# Swapping residues in a minibinder for a LexA domain protein

The target is a LexA DNA binding domain-containing protein from Prevotella sp. tf2-5.

Target sequence: MSSFAINYSVDEKNDTFQDLMTRLTAKQKALLLALAHSEKDVQPTSGQFIRKYHLTSASAVQRSLSALQEKDIVTSNNGQYFIYDYFLYYWLKQQ

Starting minibinder: SKKREFEQLVFEYAKFGRKMIIKGPENMTEEERKEAEEILKKVLKGKEEMKNHPKYGKIAEMMEEILELLLKGEINAKEIDEKLEEVVKLFMQ

The predicted pose of the binder on its target:
């Protein structure tokens, strides 16, 4: 009986994150995964970052950043970009 | 149940810790300090309740350590990030 309750909230988070990914565009998903696997002080519009993660262009990355910020998935501070929810960040790193 | 309550506490702790990583613990507001104190009170209760759990007792100790250092101003964002990752990794196993 207690085993049912133990995994409930963790499983809810995994389902929530999968649902979130289905609502993103391919470019938004690619950028989000790139952010999760990159160092914290990277500039996502830089040529180096774009080439490393096979993104399309600085302008496309900027539009995807803006969209992810509007959704409260990504936040910025001091010129750096962060995935706001740490469990989402950790989950994305495993993808 | 006490176990379910503890799991929700881990989520609450991680959300707060992430905020401190992003903005920097040196920029913690008075309201955020009070929030950290409330979370620490819950962590101490959870530590006693989970002391015999093979995993959650250790997680409670880790969360307590980070919150105490944070309230003392003795931990930076990088250190919080490293310790938070350890908590989340153990919790998700």
């Amino acid at each position: 009986m207690s085993s049912f309750a133990i995994n409930y909230s963790v499983d809810e988070k995994n389902d929530t994150f999968q649902d979130l990914m289905t609502r993103l565009t391919a470019k938004q998903k690619a950028l989000l995964l790139a952010l999760a696997h990159s160092e914290k002080d990277v500039q996502p519009t830089s040529g180096q970052f774009i080439r490393k993660y096979h993104l399309t262009s600085a302008s496309a990355v900027q539009r995807s950043l803006s969209a992810l910020q509007e959704k409260d998935i990504v936040t910025s501070n001091n010129g750096q970009y962060f995935i706001y929810d740490y469990f989402l960040y950790y989950w994305l790193k495993q993808q | 149940s006490k176990k379910r309550e503890f799991e929700q506490l881990v989520f609450e702790y991680a959300k707060f810790g992430r905020k401190m990583i992003i903005k920097g613990p040196e920029n913690m507001t008075e309201e955020e300090r009070k929030e950290a104190e409330e979370i620490l009170k819950k962590v101490l209760k959870g530590k006693e309740e989970m002391k015999n759990h093979p995993k959650y007792g250790k997680i409670a100790e880790m969360m307590e350590e980070i919150l105490e250092l944070l309230l003392k101003g003795e931990i930076n964002a990088k250190e919080i990030d490293e310790k938070l990752e350890e908590v989340v990794k153990l919790f998700m196993q």

All structures and binding effects here are model predictions, and experiments might show otherwise.

## Helices 1 and 4 of the binder

Q: Binder Glu7 grazes target Ile6, binder Ile22 rests on target Thr75 and Phe82 with a backbone hydrogen bond to Asn77, and binder Glu85 forms a salt bridge with target Lys93. After Glu7Lys+Ile22Arg+Glu85Trp, how does binding compare with the starting design?

A: It is predicted to be far worse, so the starting design remains the running best. No reliable binding arrangement emerges. Burying a charge at position 22 or losing the salt bridge could be responsible, but the swaps cannot be separated.

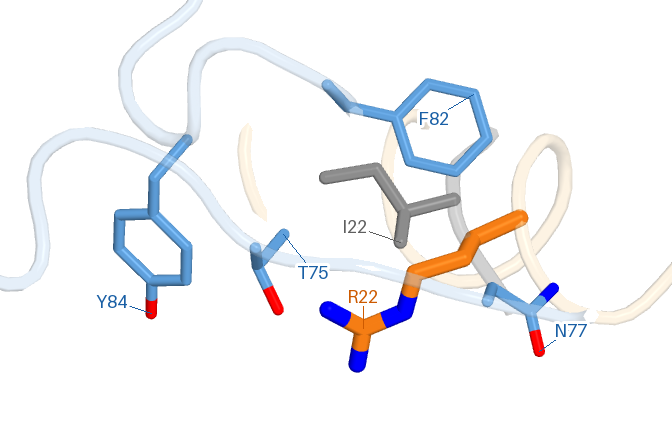
Ile22Arg near target Thr75, Asn77 and Phe82, with the old side chain gray, the new one orange and target residues blue. In every panel, a dashed line is a polar contact in that particular model; the description keeps to bonds found in a majority of the models.

Q: Binder Lys3, early in helix 1, only brushes target Ile6. What effect does Lys3Asp have on affinity?

A: No discernible effect is predicted, and the swap is dropped. Asp3 makes no lasting contact, suggesting that the charge here matters little.

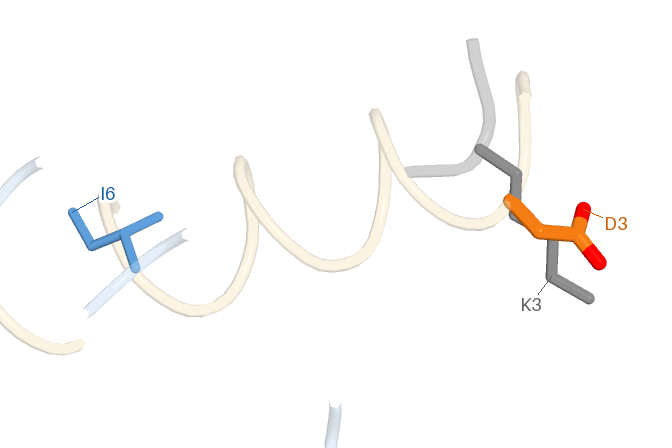
Lys3Asp beside target Ile6.

Q: Binder Glu7 skims target Ile6, while in helix 4 binder Glu85 pairs with target Lys93 and binder Phe91 lies against target Val10 and Phe87. Does Glu7Ile+Glu85Asp+Phe91Trp bring stronger binding?

A: No, predicted binding weakens greatly, and the running best stands. The complex is too uncertain to read. Aspartate may be too short for the salt bridge, or tryptophan too bulky, but neither is tested alone.

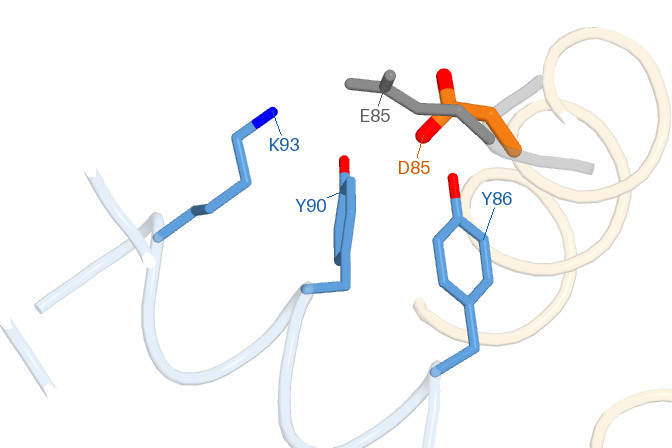
Glu85Asp near target Tyr86, Tyr90 and Lys93.

Q: Briefly, what does Glu7Arg do to binding, given binder Glu7's faint contact with target Ile6?

A: Essentially nothing in the prediction, and it is not kept. Arg7 just reaches Tyr8 in the same target loop, apparently trading one marginal contact for another.

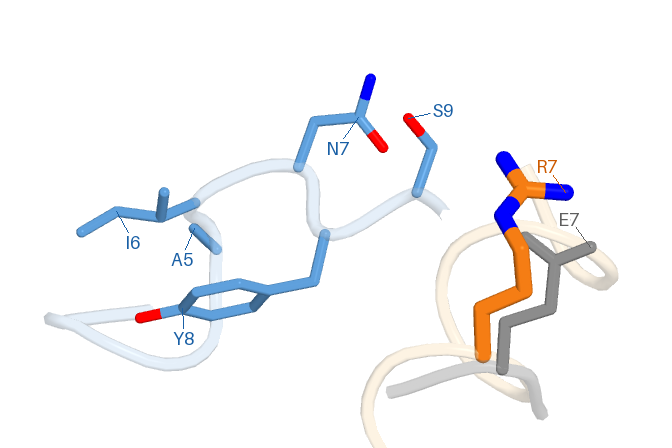
Glu7Arg alongside target Ile6, Asn7 and Tyr8.

Q: Binder Glu7 grazes target Ile6, binder Lys89 leans on target Tyr90, and binder Phe91 covers target Val10 and Phe87. What does Glu7Lys+Lys89Arg+Phe91Val do to the interaction?

A: It loosens the modelled interaction and is set aside. Lys7 meets target Val10 and forms a salt bridge with Asp11, Arg89 keeps target Tyr90, and binder Glu85 gains target Tyr86. Val91 retains only target Phe87. Its shorter reach may outweigh the gains, though no single swap can be blamed.

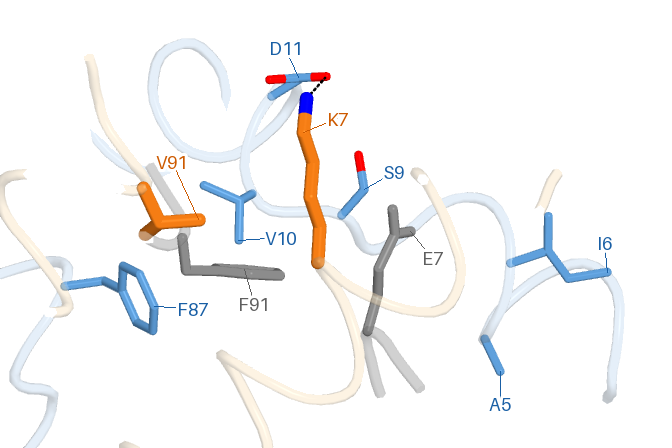
Phe91Val and Glu7Lys around target Val10, Asp11 and Phe87.

Q: In helix 1, binder Phe11 sits against target Lys13 and Phe87. How would you characterise the outcome of Phe11Tyr?

A: Predicted binding is unchanged, so Phe11 stays. Tyr11 preserves both contacts and adds a hydrogen bond to the backbone of target Ser9. That bond may merely replace one with water.

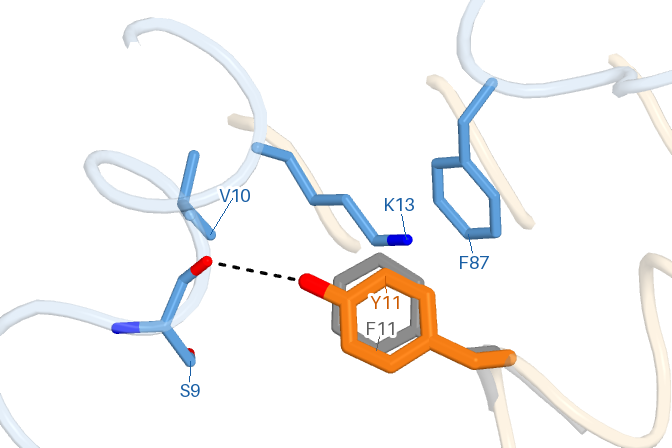
Phe11Tyr with target Ser9, Lys13 and Phe87.

## Around target Tyr86

Q: Binder Arg18, in helix 1, hydrogen-bonds to the backbone of target Ile83 and touches Tyr86. Following Arg18Tyr, how does the candidate compare with the running best?

A: It is predicted to bind better and becomes the running best. Tyr18 keeps the hydrogen bond and lies along target Ile83, Tyr84, Asp85 and Tyr86. An uncharged side chain may suit this partly aromatic surface better than flexible, charged arginine.

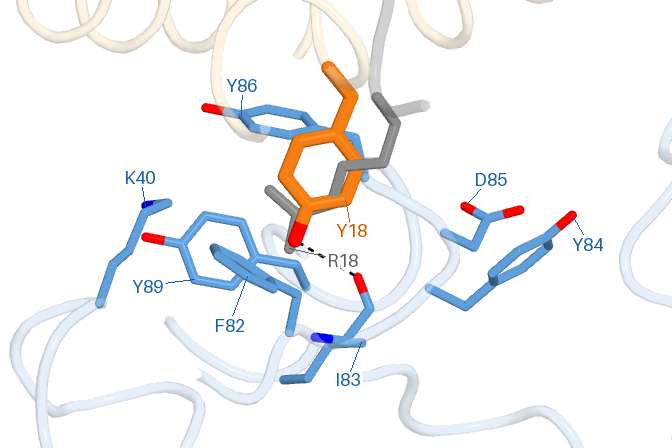
Arg18Tyr beside target Ile83, Tyr84, Asp85 and Tyr86.

Q: Binder Tyr56, in helix 3, has no regular target contact. In helix 4, binder Leu84 presses on target Tyr86, and binder Glu85 touches target Tyr90 and pairs with Lys93. How does Tyr56Val+Leu84Lys+Glu85His affect affinity?

A: Predicted affinity falls sharply, and the candidate is discarded. No dependable complex is found. It replaces a hydrophobic contact with a charge, removes an acidic partner and might disturb the binder's fold, so the cause is unresolved.

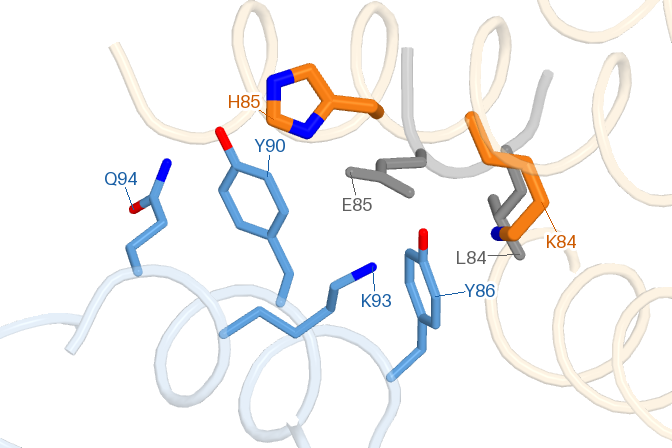
Glu85His and Leu84Lys near target Tyr86, Tyr90 and Lys93.

Q: Binder Leu84 rests on target Tyr86. Does Leu84Ala give stronger binding than the running best?

A: No, modelled binding is much weaker, and leucine stays. Ala84 still touches target Tyr86 and adds a hydrogen bond to it through the backbone, while binder Ala14 also reaches that ring. However, binder Asp81 switches its hydrogen bond from target Tyr86 to Tyr90, and binder Lys89 loses target Tyr90. Leucine's volume probably holds helix 4 in position.

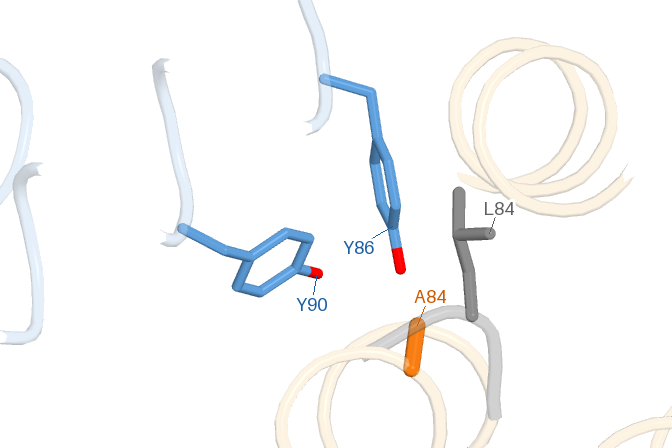
Leu84Ala with target Tyr86 and Tyr90.

Q: In short, what does Leu84Phe do at that same contact with target Tyr86?

A: It impairs predicted binding and is not adopted. Phe84 still meets target Tyr86. Binder Glu7 and Phe11 gain target Val10, but Phe11 loses target Lys13. With both smaller and larger side chains faring worse, leucine's particular shape seems to matter.

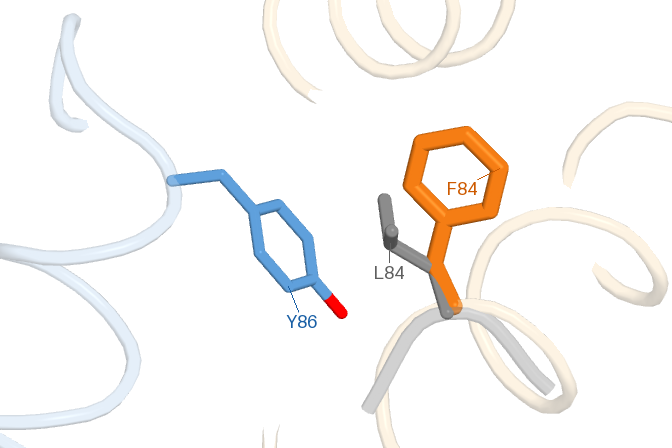
Leu84Phe against target Tyr86.

## Around target Phe87

Q: Binder Val88, in helix 4, nestles among target Tyr86, Phe87 and Tyr90. What does Val88Ile do to the interaction?

A: The computed interaction loosens, so valine remains. Ile88 touches the same rings, and the contacts alone do not explain the loss. Its extra carbon may crowd a snug site.

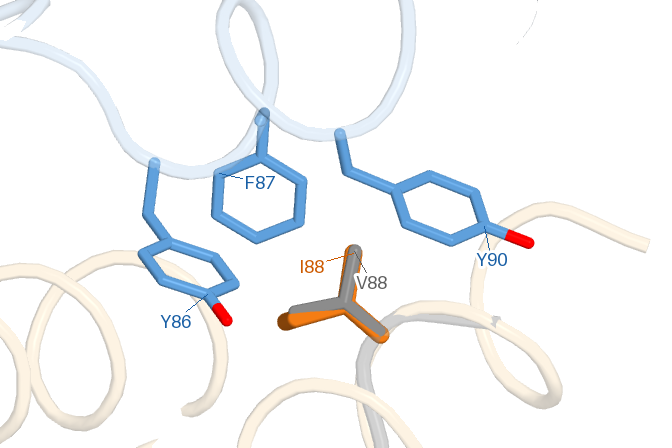
Val88Ile among target Tyr86, Phe87 and Tyr90.

Q: Binder Phe91 lies against target Val10 and Phe87. What is the binding outcome of Phe91Met?

A: Predicted binding improves, and Met91 joins Tyr18 in the running best. Methionine touches both target residues only lightly, while binder Glu7 and Phe11 now reach target Val10. A flexible side chain may let helix 1 settle closer, something the earlier combinations containing tryptophan or valine here could not establish.

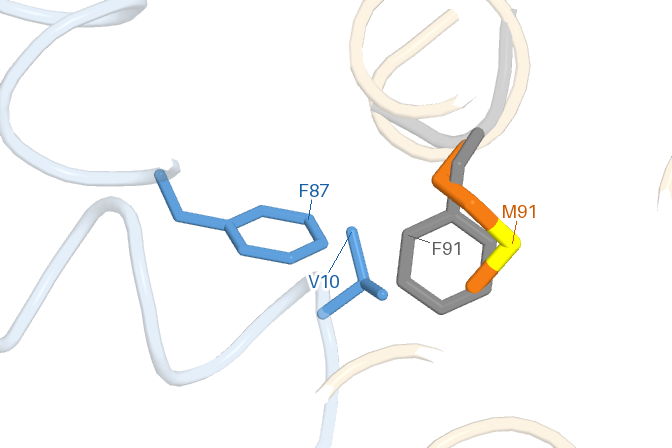
Phe91Met near target Val10 and Phe87.

Q: Binder Val10 brushes target Phe87, binder Phe11 contacts target Val10, Lys13 and Phe87, and binder Leu84 meets target Tyr86. How does Val10Tyr+Phe11Thr+Leu84Ile compare with the running best?

A: It is predicted to bind far worse and is dropped. The model finds no convincing placement on the target. Position 84 has already proved sensitive, but either helix 1 swap could also contribute.

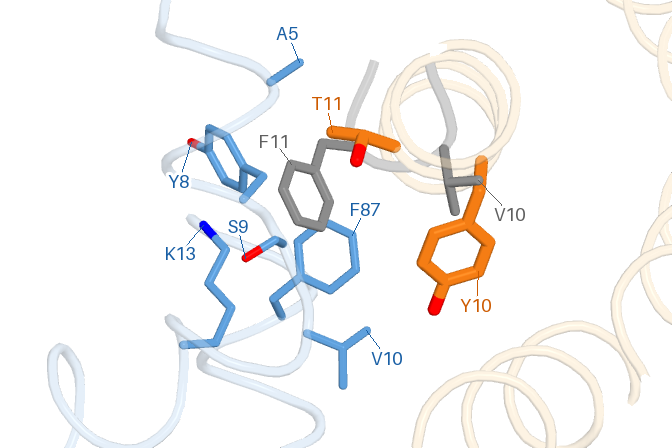
Phe11Thr and Val10Tyr near target Val10, Lys13 and Phe87.

## The outer helices and the helix 1 face

Q: Binder Glu38, in helix 2, makes no sustained contact with the target. What is the effect of Glu38Arg on affinity?

A: None is evident in the prediction, and Glu38 is retained. Arg38 also stays clear of the target, probably too distant for the charge reversal to count.

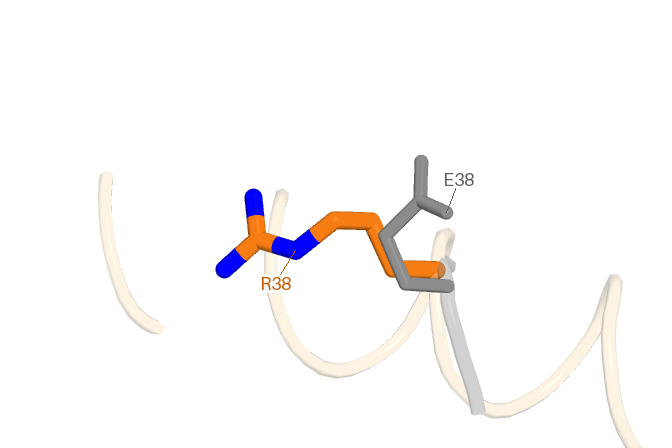
Glu38Arg, with no target residue near enough to draw.

Q: Binder Phe11 touches target Val10, Lys13 and Phe87. Binder Tyr18 lines the target from Ile83 to Tyr86, hydrogen-bonding to the Ile83 backbone, and binder Glu68 in helix 3 has no steady partner. Does Phe11Glu+Tyr18Val+Glu68Lys strengthen binding?

A: Yes, stronger binding is predicted, and all three swaps enter the running best. Glu11 forms a salt bridge with target Lys13 and still touches Phe87. Val18 gives up the hydrogen bond but keeps target Tyr84 and Tyr86, while Lys68 remains off the interface.

Elsewhere, binder Ile22 gains a backbone hydrogen bond to target Asn77, and binder Asp81 settles against target Tyr86. Binder Glu7 loses target Val10, and binder Ile21 loses target Lys40. The new charge pair is a plausible source of the gain, but no swap is isolated.

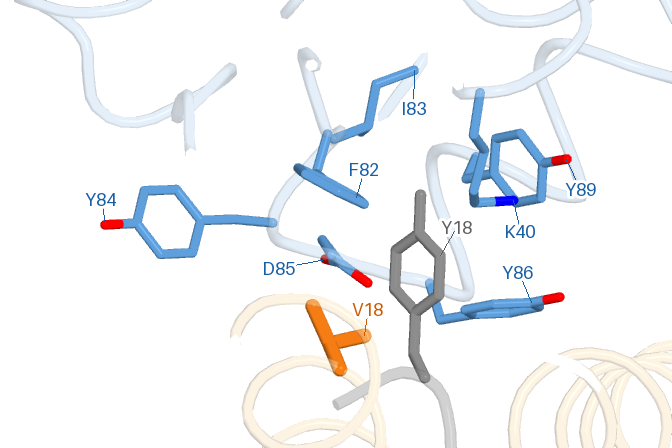
Tyr18Val beside target Ile83, Tyr84 and Tyr86.

Q: Binder Glu7 now lies against target Tyr8 and hydrogen-bonds to its backbone. Briefly, what does Glu7Lys do to binding?

A: It has no notable predicted effect and is left out. Lys7 keeps both interactions, and binder Met92 gains target Trp91, while binder Val18 and Asp81 stop resting on target Tyr84 and Tyr86, respectively. Either charge seems acceptable at this edge.

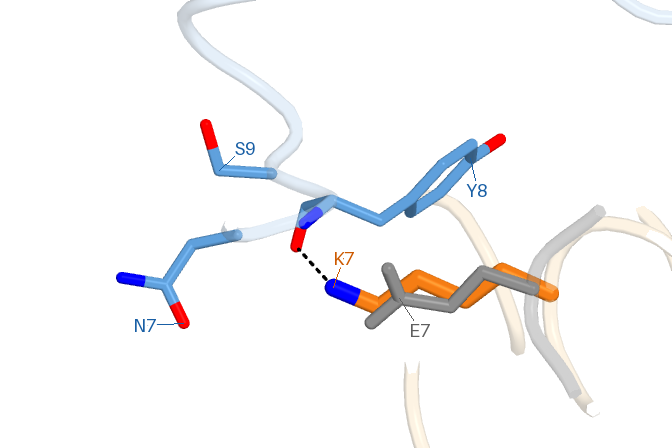
Glu7Lys along target Asn7, Tyr8 and Ser9.

## What the target wants from a binder

The best design overall carries Phe11Glu+Tyr18Val+Glu68Lys+Phe91Met, with Val18 standing where the starting design has arginine. It is predicted to bind far better than the start, with a confidently modelled interface.

Final sequence: SKKREFEQLVEEYAKFGVKMIIKGPENMTEEERKEAEEILKKVLKGKEEMKNHPKYGKIAEMMEEILKLLLKGEINAKEIDEKLEEVVKLMMQ

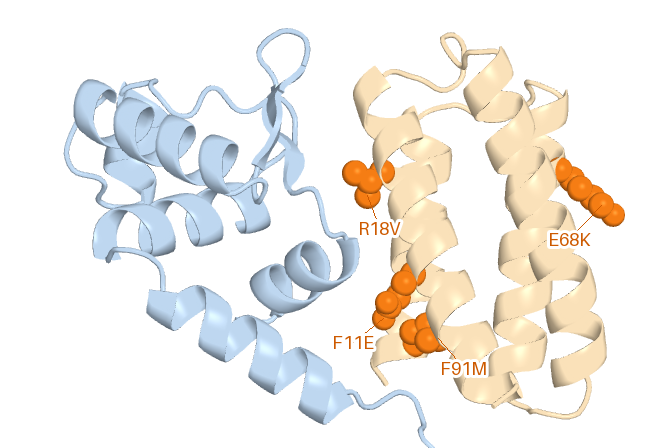
The whole final complex, with the target pale blue, the binder pale orange and side chains that differ from the start as orange spheres.

The predictions favor closely fitted aliphatic side chains on binder helix 4, facing target Tyr86, Phe87 and Tyr90. Leucine is preferred at 84, valine at 88 and methionine at 91, where it ends up against target Tyr8 and Phe87. Binder Lys89 and Met92 extend the cover over target Tyr90.

Acidic residues flank this patch in the favored design: binder Glu11, Asp81 and Glu85 pair with target Lys13, Lys40 and Lys93, although none is tested alone. On helix 1, the predictions favor an uncharged residue at 18, beside target Tyr84 and Tyr86. Binder Ile22 continues the interface onto the target strands at Asn77 and Phe82.

Charge reversals at binder positions 3, 7 and 38 make little predicted difference. The predictions argue against shrinking or enlarging Leu84 and against enlarging Val88, and they call for caution at Glu85, since every combination that replaces it fares far worse.